Designing a minibinder against the monooxygenase YcnE

The target is the Legionella monooxygenase YcnE, or possibly one domain of it: MITVFATLTAKAGRESEVKEALLALVKPTRQESGCIEYHFYQGQDNPCEFVCFEKWESRAHLDQHRQANHLRACLAKIEIWLGKPVTMIISDKISA

The starting binder has 81 residues: MSYEDLSDEIKADVQDSKASGLAQFSDVSLAEMREEAKGVSVDLRDVARYAFGVDSLDDLDEELKDYVYVMAYVIVYGASI

Co-folded model of the target and the binder:
């Protein structure tokens, strides 16, 4: 099982457009093989900040997700509205 | 579509995003990203459509084509969500 935390930062004034595009990813991503969890969070103190929390059955499933048309279409749409590069941490849970 | 005909705000956004993509991959030149675009698994027409509302790269001038090449590289090789 693979856990991912990804961070996006919208340019000021573009947080609503980014949010809408990210929310459109939820249903198609959850229908992908091996998707266990897929959730977006928006910062309360800075609404331009977004975090994606993901769980995948395997690294191979995550690698397939990275090639999904709905993901790539979203990234192509929002990139001009991001103020920083997307970052991610592929991780294991270390607490019980 | 021509870069010079875009609004100042959109011109700035295009340049900012292109510079960010190039900086993410500081060991990869724009020329290398252009060459990689020939074989990437992402459809460059989709990138052009989503970024600029055109159906083909041939509808873009060289400045905007370079934006598409950089963004395609970022989509394929950068972080994902």
């Amino acid at each position: 099982m693979i856990t991912v935390f990804a961070t996006l930062t919208a340019k000021a004034g573009r947080e609503s457009e980014v949010k809408e595009a990210l929310l459109a990813l939820v249903k198609p991503t959850r229908q992908e093989s091996g998707c266990i969890e897929y959730h977006f969070y928006q910062g309360q103190d800075n609404p331009c900040e977004f975090v994606c929390f993901e769980k995948w059955e395997s690294r191979a499933h995550l690698d397939q997700h990275r090639q999904a048309n709905h993901l790539r279409a979203c990234l192509a749409k929002i990139e001009i509205w991001l103020g920083k590069p997307v970052t991610m941490i592929i991780s294991d849970k270390i607490s019980a | 579509m021509s870069y010079e005909d875009l609004s100042d705000e959109i011109k700035a956004d295009v340049q900012d995003s292109k510079a960010s993509g190039l900086a993410q991959f500081s060991d990869v030149s724009l020329a290398e990203m252009r060459e990689e675009a020939k074989g990437v698994s992402v459809d460059l027409r989709d990138v052009a459509r989503y970024a600029f509302g055109v159906d083909s790269l041939d509808d873009l001038d060289e400045e905007l084509k370079d934006y598409v090449y950089v963004m395609a590289y970022v989509i394929v090789y950068g972080a994902s969500i």

The site combines a pocket, lined by target A6, L8, L25, F40, L71 and L75, with a helical face running from R72 to I80 and a loop bearing K11 and R14. The binder starts with its terminal I81 in the pocket, helices 3 and 4 against the helical face, and the acids of helix 1 paired with the basic loop. All structures and outcomes here are computed, not measured. Each variant edits the running best, which at first is the starting binder.

Y to Q at position 50, with A to F at position 79, appears to impair predicted binding severely. Binder Y50, in helix 3, lies against target A73, A76 and K77, while A79, in the tail, meets target V86, T87 and M88. The variant cannot be placed reliably, so contacts offer no explanation.

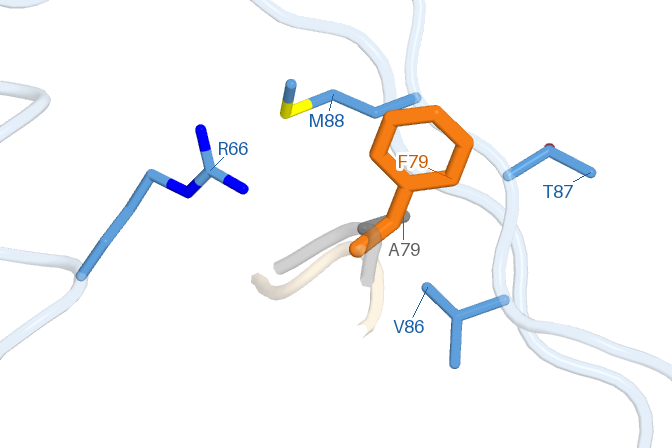
A to F at position 79, with the old side chain gray, the new one orange, and target R66, V86, T87 and M88 blue. The close-ups each come from a single predicted structure, whose polar contacts are dashed; the text follows the consensus of the predictions, so the two can differ.

Checked in silico, V to I at position 42 with Y to E at position 50 looks like an upgrade, and both edits carry forward. The larger loop residue I42 still rests on target R72, and E50 keeps target A73 and A76. An acid may suit a face flanked by basic residues, but neither edit is tested alone.

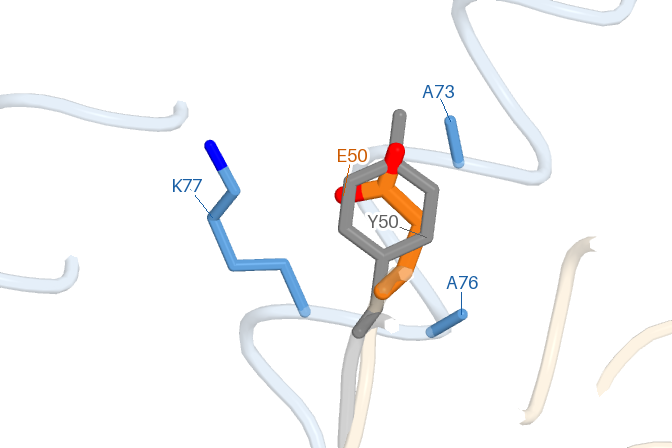
Y to E at position 50, beside target A73, A76 and K77.

If A to E at position 51 and Y to F at position 67 are made, the binder is predicted to bind worse. Both positions previously only graze the target, and both now lean on its I80. Setting a charge against that hydrophobic side chain may cost more than the contact returns.

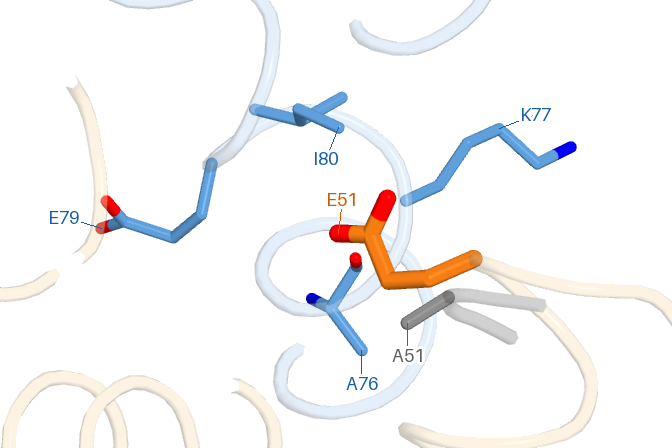
A to E at position 51, near target A76, K77, E79 and I80.

With I to E at position 10 and A to P at position 79, the modelled binder may well bind more avidly, and it becomes the running best. Position 10 makes no lasting target contact either way. P79 keeps alanine's contacts with target V86, T87 and M88, although binder S80 loses its hydrogen bond to target R66. Proline may stiffen the tail in its bound shape, but the gain belongs to the pair.

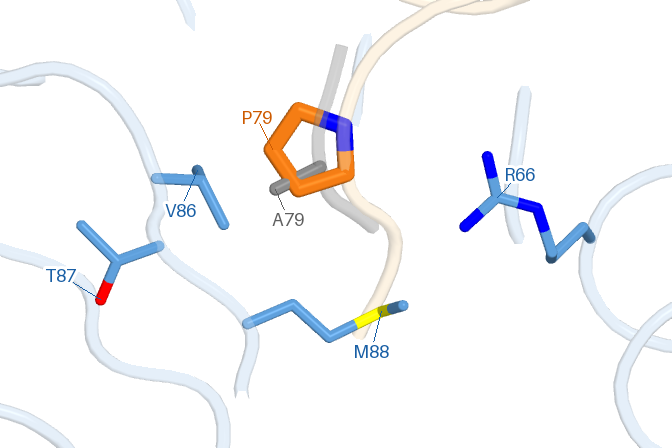
A to P at position 79, with target R66, V86, T87 and M88.

I to D at position 42 with E to D at position 50 is a large predicted regression. D42 lets go of target R72, which trades its hydrogen bond with binder S41 for a salt bridge with binder D43. The shorter D50 touches target K77 but misses A73 and A76. Aspartate probably offers too little nonpolar surface for this helix.

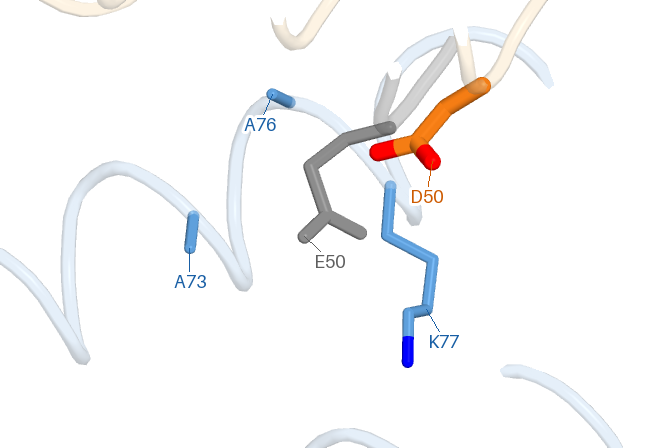
E to D at position 50, beside target A73, A76 and K77.

E to A at position 50, with S to Y at position 80, appears to weaken computed binding greatly. A50 retains only target A76, whereas Y80 reaches beyond target R66 to L62, H65, L71 and M88. The new contacts may not repay the loss at position 50, or the ring may itself strain the tail.

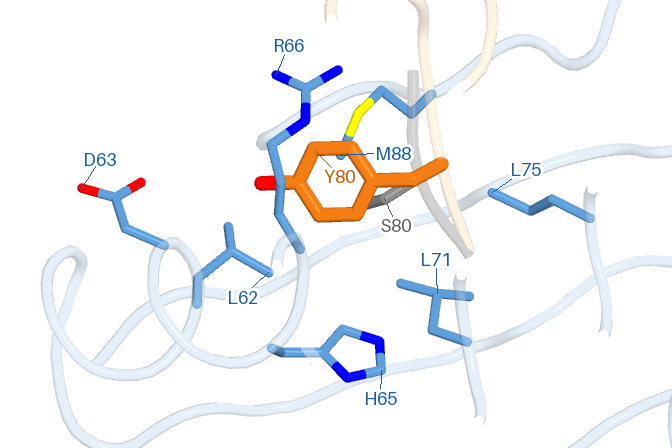
S to Y at position 80, among target L62, H65, R66, L71 and M88.

In silico, D to S at position 16 with Y to T at position 67 looks like a downgrade. Position 16 still brushes target K11 but loses its complementary charge, and T67 gives up tyrosine's light contact with target E79 and I80. Binder S17 also moves its hydrogen bond from the backbone of target E79 to the side chain.

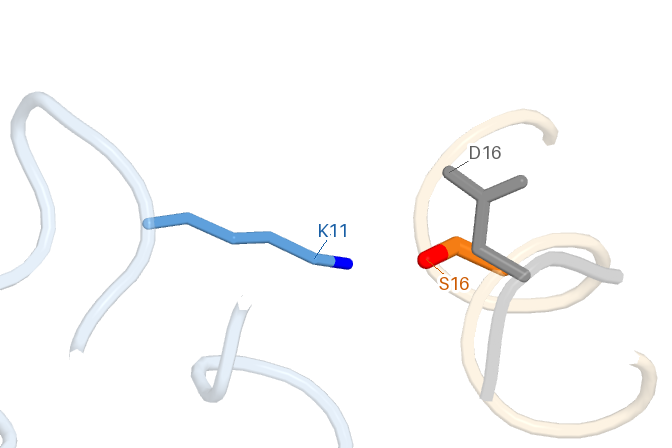
D to S at position 16, near target K11.

If V to M at position 40 and M to I at position 71 are made, the binder is expected to bind better, and both edits are kept. Position 40 has no stable target contact before or after, and I71, in helix 4, lies against target E79 as methionine did. The contacts do not explain this gain.

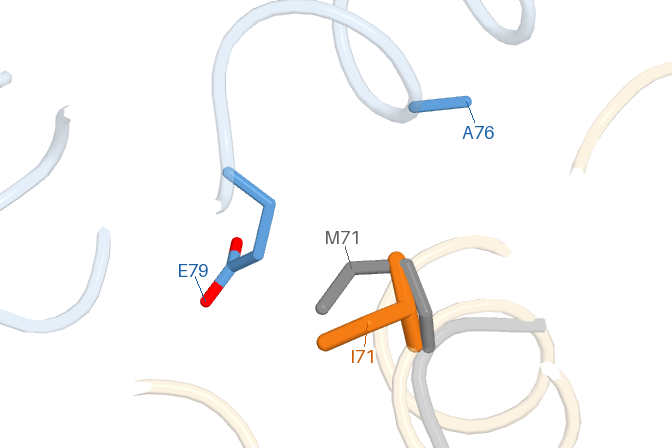
M to I at position 71, beside target A76 and E79.

With A to I at position 51 and G to W at position 78, the modelled binder may well bind less avidly. I51 sits more firmly on target A76. W78 reaches target P85 and the V86 backbone, but glycine's backbone hydrogen bond to target R66 disappears and binder P79 leaves target V86. The bulky ring plausibly displaces the tail.

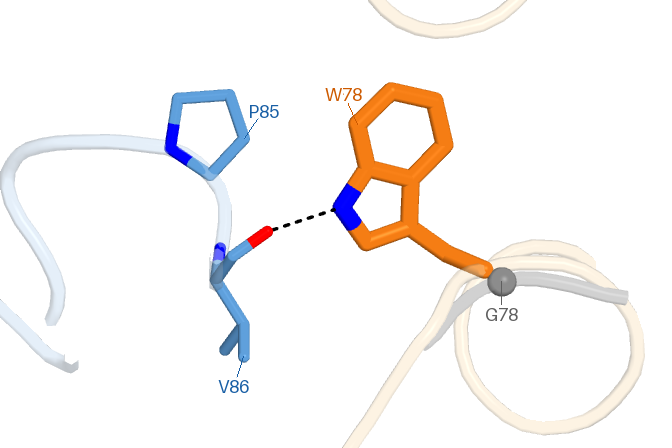
G to W at position 78, with target P85 and V86.

S to L at position 20 with I to W at position 42 falls far below the running best in prediction. Position 20 exchanges a glancing contact with target P85 for contact with G83. W42 leaves target R72, and binder S41 loses its hydrogen bond there. Aspartate at 42 accompanies the same changes, suggesting that the arginine prefers a modest aliphatic neighbor.

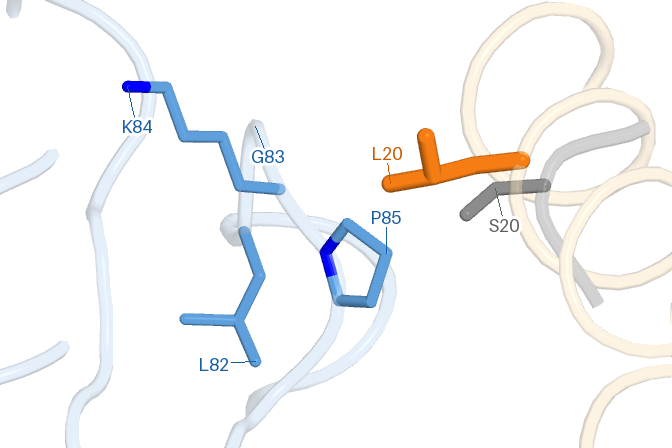
S to L at position 20, near target L82, G83, K84 and P85.

D to H at position 13, with G to Y at position 78, appears to impair predicted binding sharply. H13 replaces the salt bridge to target K11 with a hydrogen bond, and binder D16 loses its own bridge to that lysine. Y78 preserves the backbone bond to target R66, though binder P79 slips off target V86. Lost charge pairing is a likely contributor.

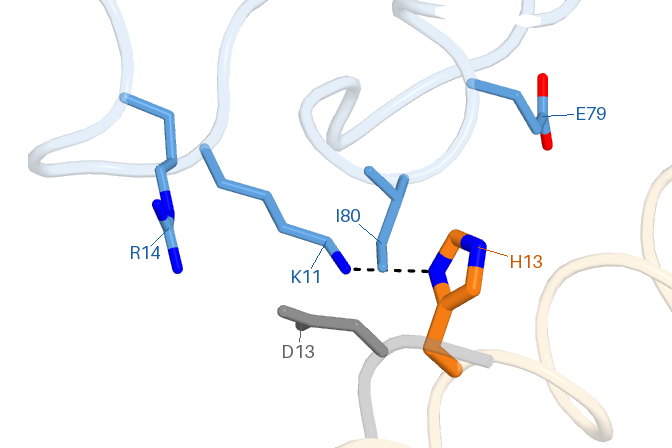
D to H at position 13, among target K11, R14, E79 and I80.

Checked by computation, D to E at position 13 with I to L at position 71 looks like a step down. The longer acid pairs with target R14 and holds K11 only through a backbone hydrogen bond. Leucine adds target A76 to its contact with E79. Reach, as well as charge, may matter at position 13.

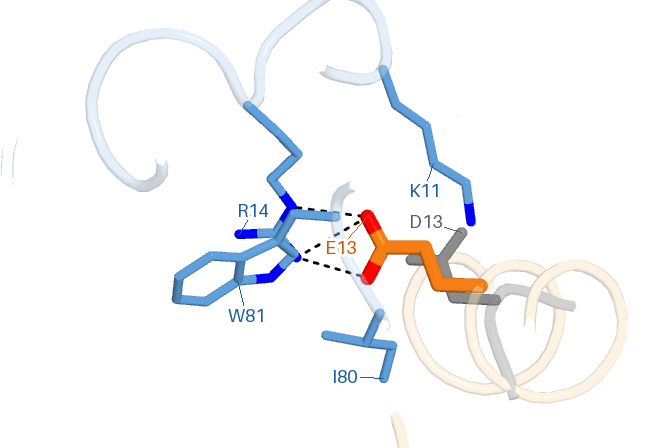
D to E at position 13, with target K11, R14, I80 and W81.

If S to E at position 17 and A to I at position 51 are made, predicted binding is far worse. I51 again settles on target A76. E17 gives up serine's hydrogen bond to the target E79 backbone and takes over target K11 from binder D16. It also brings its charge close to that of target E79, probably causing repulsion.

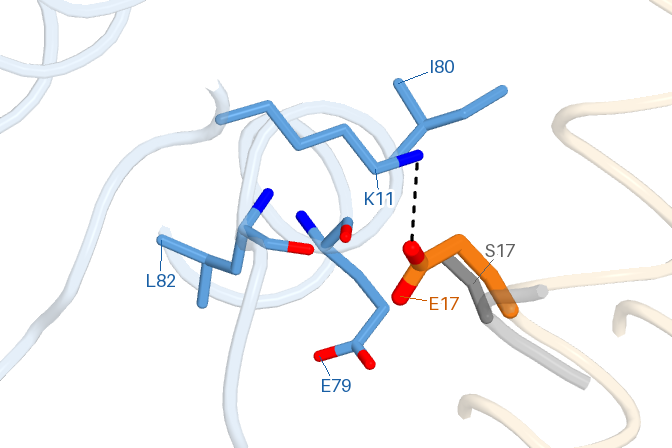
S to E at position 17, near target K11, E79, I80 and L82.

With D to W at position 13 and Q to L at position 24, the modelled binder may well bind much less avidly. L24 keeps glutamine's contact with target P85. W13 spreads over target K11, R14, I80 and W81 but forfeits the salt bridge, and binder S41 loses a hydrogen bond to target R72. Bulk seems a poor substitute for charge here.

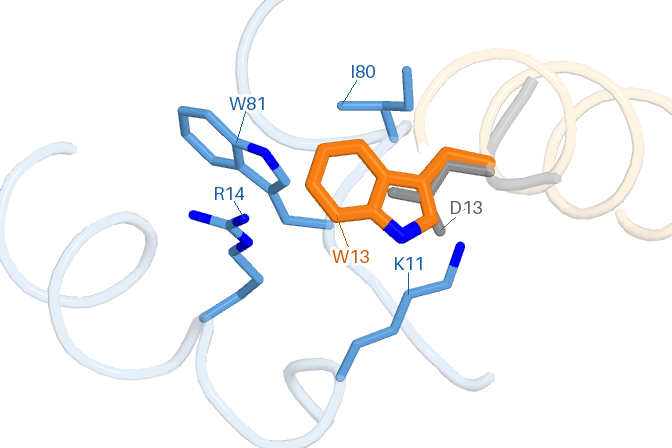
D to W at position 13, among target K11, R14, I80 and W81.

E to M at position 50 with I to Y at position 81 is a steep computed regression. Beforehand, E50 lies on the target helix and I81 fills the pocket. No dependable bound structure emerges afterward, so the idea that tyrosine overfills the pocket remains an inference.

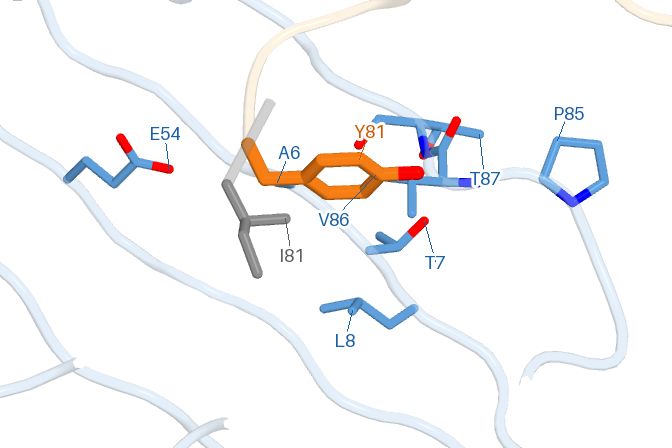
I to Y at position 81, laid onto the earlier design's pose, near target A6, L8, E54 and T87.

S to W at position 41, with I to K at position 81, appears to damage predicted binding badly. The variant's placement is too uncertain to give contacts. Tryptophan removes the hydroxyl that bonds to target R72, and lysine would bury a charge in a largely hydrophobic pocket, so either could be responsible.

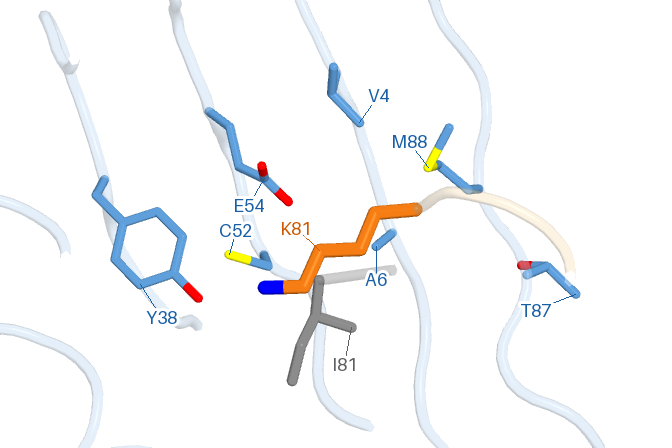
I to K at position 81, laid onto the earlier design's pose, near target A6, Y38, C52 and E54.

In silico, G to E at position 78 with P to M at position 79 looks like a major downgrade. E78 only skims target R66, whose hydrogen bond passes to the backbone of binder M79. Methionine touches target L75 and V86 but abandons T87 and M88, suggesting that the tail has shifted off the strand.

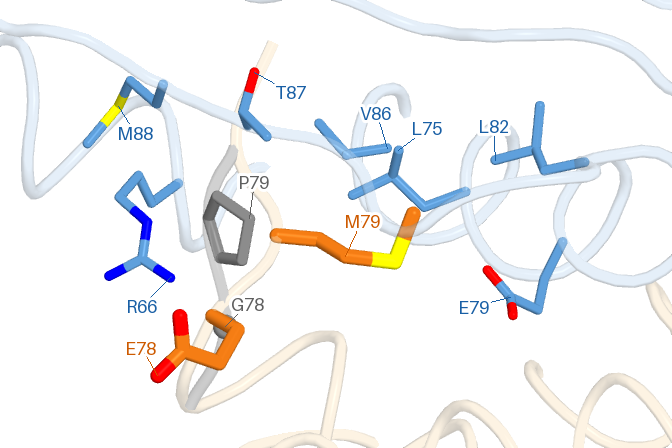
G to E at position 78 and P to M at position 79, with target R66, L75, V86, T87 and M88.

If I to F at position 71 and I to F at position 75 are made, the binder is expected to bind far worse. F71 adds target L75 and A76, while F75 trades target A76 for L71. Binder E50 also loses target A76. The rings may crowd helix 4 against the target and disturb neighboring contacts.

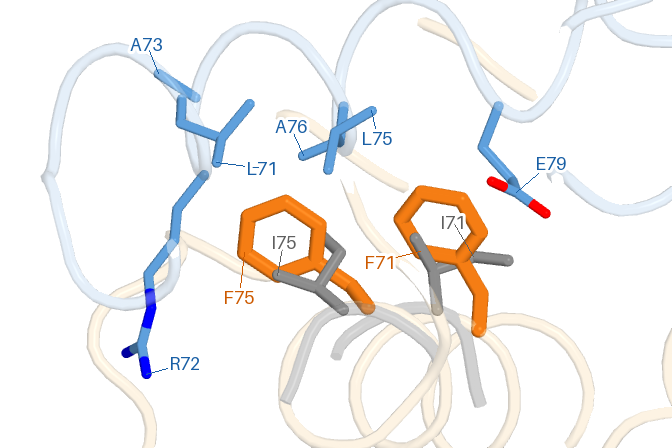
I to F at positions 71 and 75, against target L71, R72, L75, A76 and E79.

The best design overall carries E10, M40, I42, E50, I71 and P79, and is predicted to bind far better than the start: MSYEDLSDEEKADVQDSKASGLAQFSDVSLAEMREEAKGMSIDLRDVAREAFGVDSLDDLDEELKDYVYVIAYVIVYGPSI

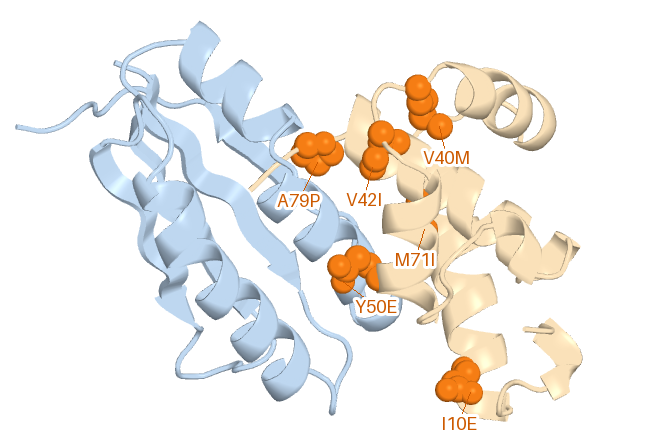
The final complex, with the target pale blue, the binder pale orange, and side chains that differ from the start as orange spheres.

The predictions favor a tail ending in I81, its side chain in the hydrophobic pocket and its backbone bonded to target Y38 and H65. Compact G78, P79 and S80 lead into it along target R66 and V86 to M88. Against the target helix, they favor isoleucines at 42, 71 and 75, glutamate at 50, and serines at 17 and 41 to hydrogen-bond with the target's E79 backbone and R72. Facing target K11 and R14, they favor acids at 9, 13 and 16, particularly aspartate at 13.

Because the edits come in pairs, each preference is provisional. Taken together, the predictions argue against bulky or charged replacements in the tail, aromatic rings in place of the interface isoleucines, an acid beside target E79, and giving up a salt bridge or backbone hydrogen bond merely to touch more of the target.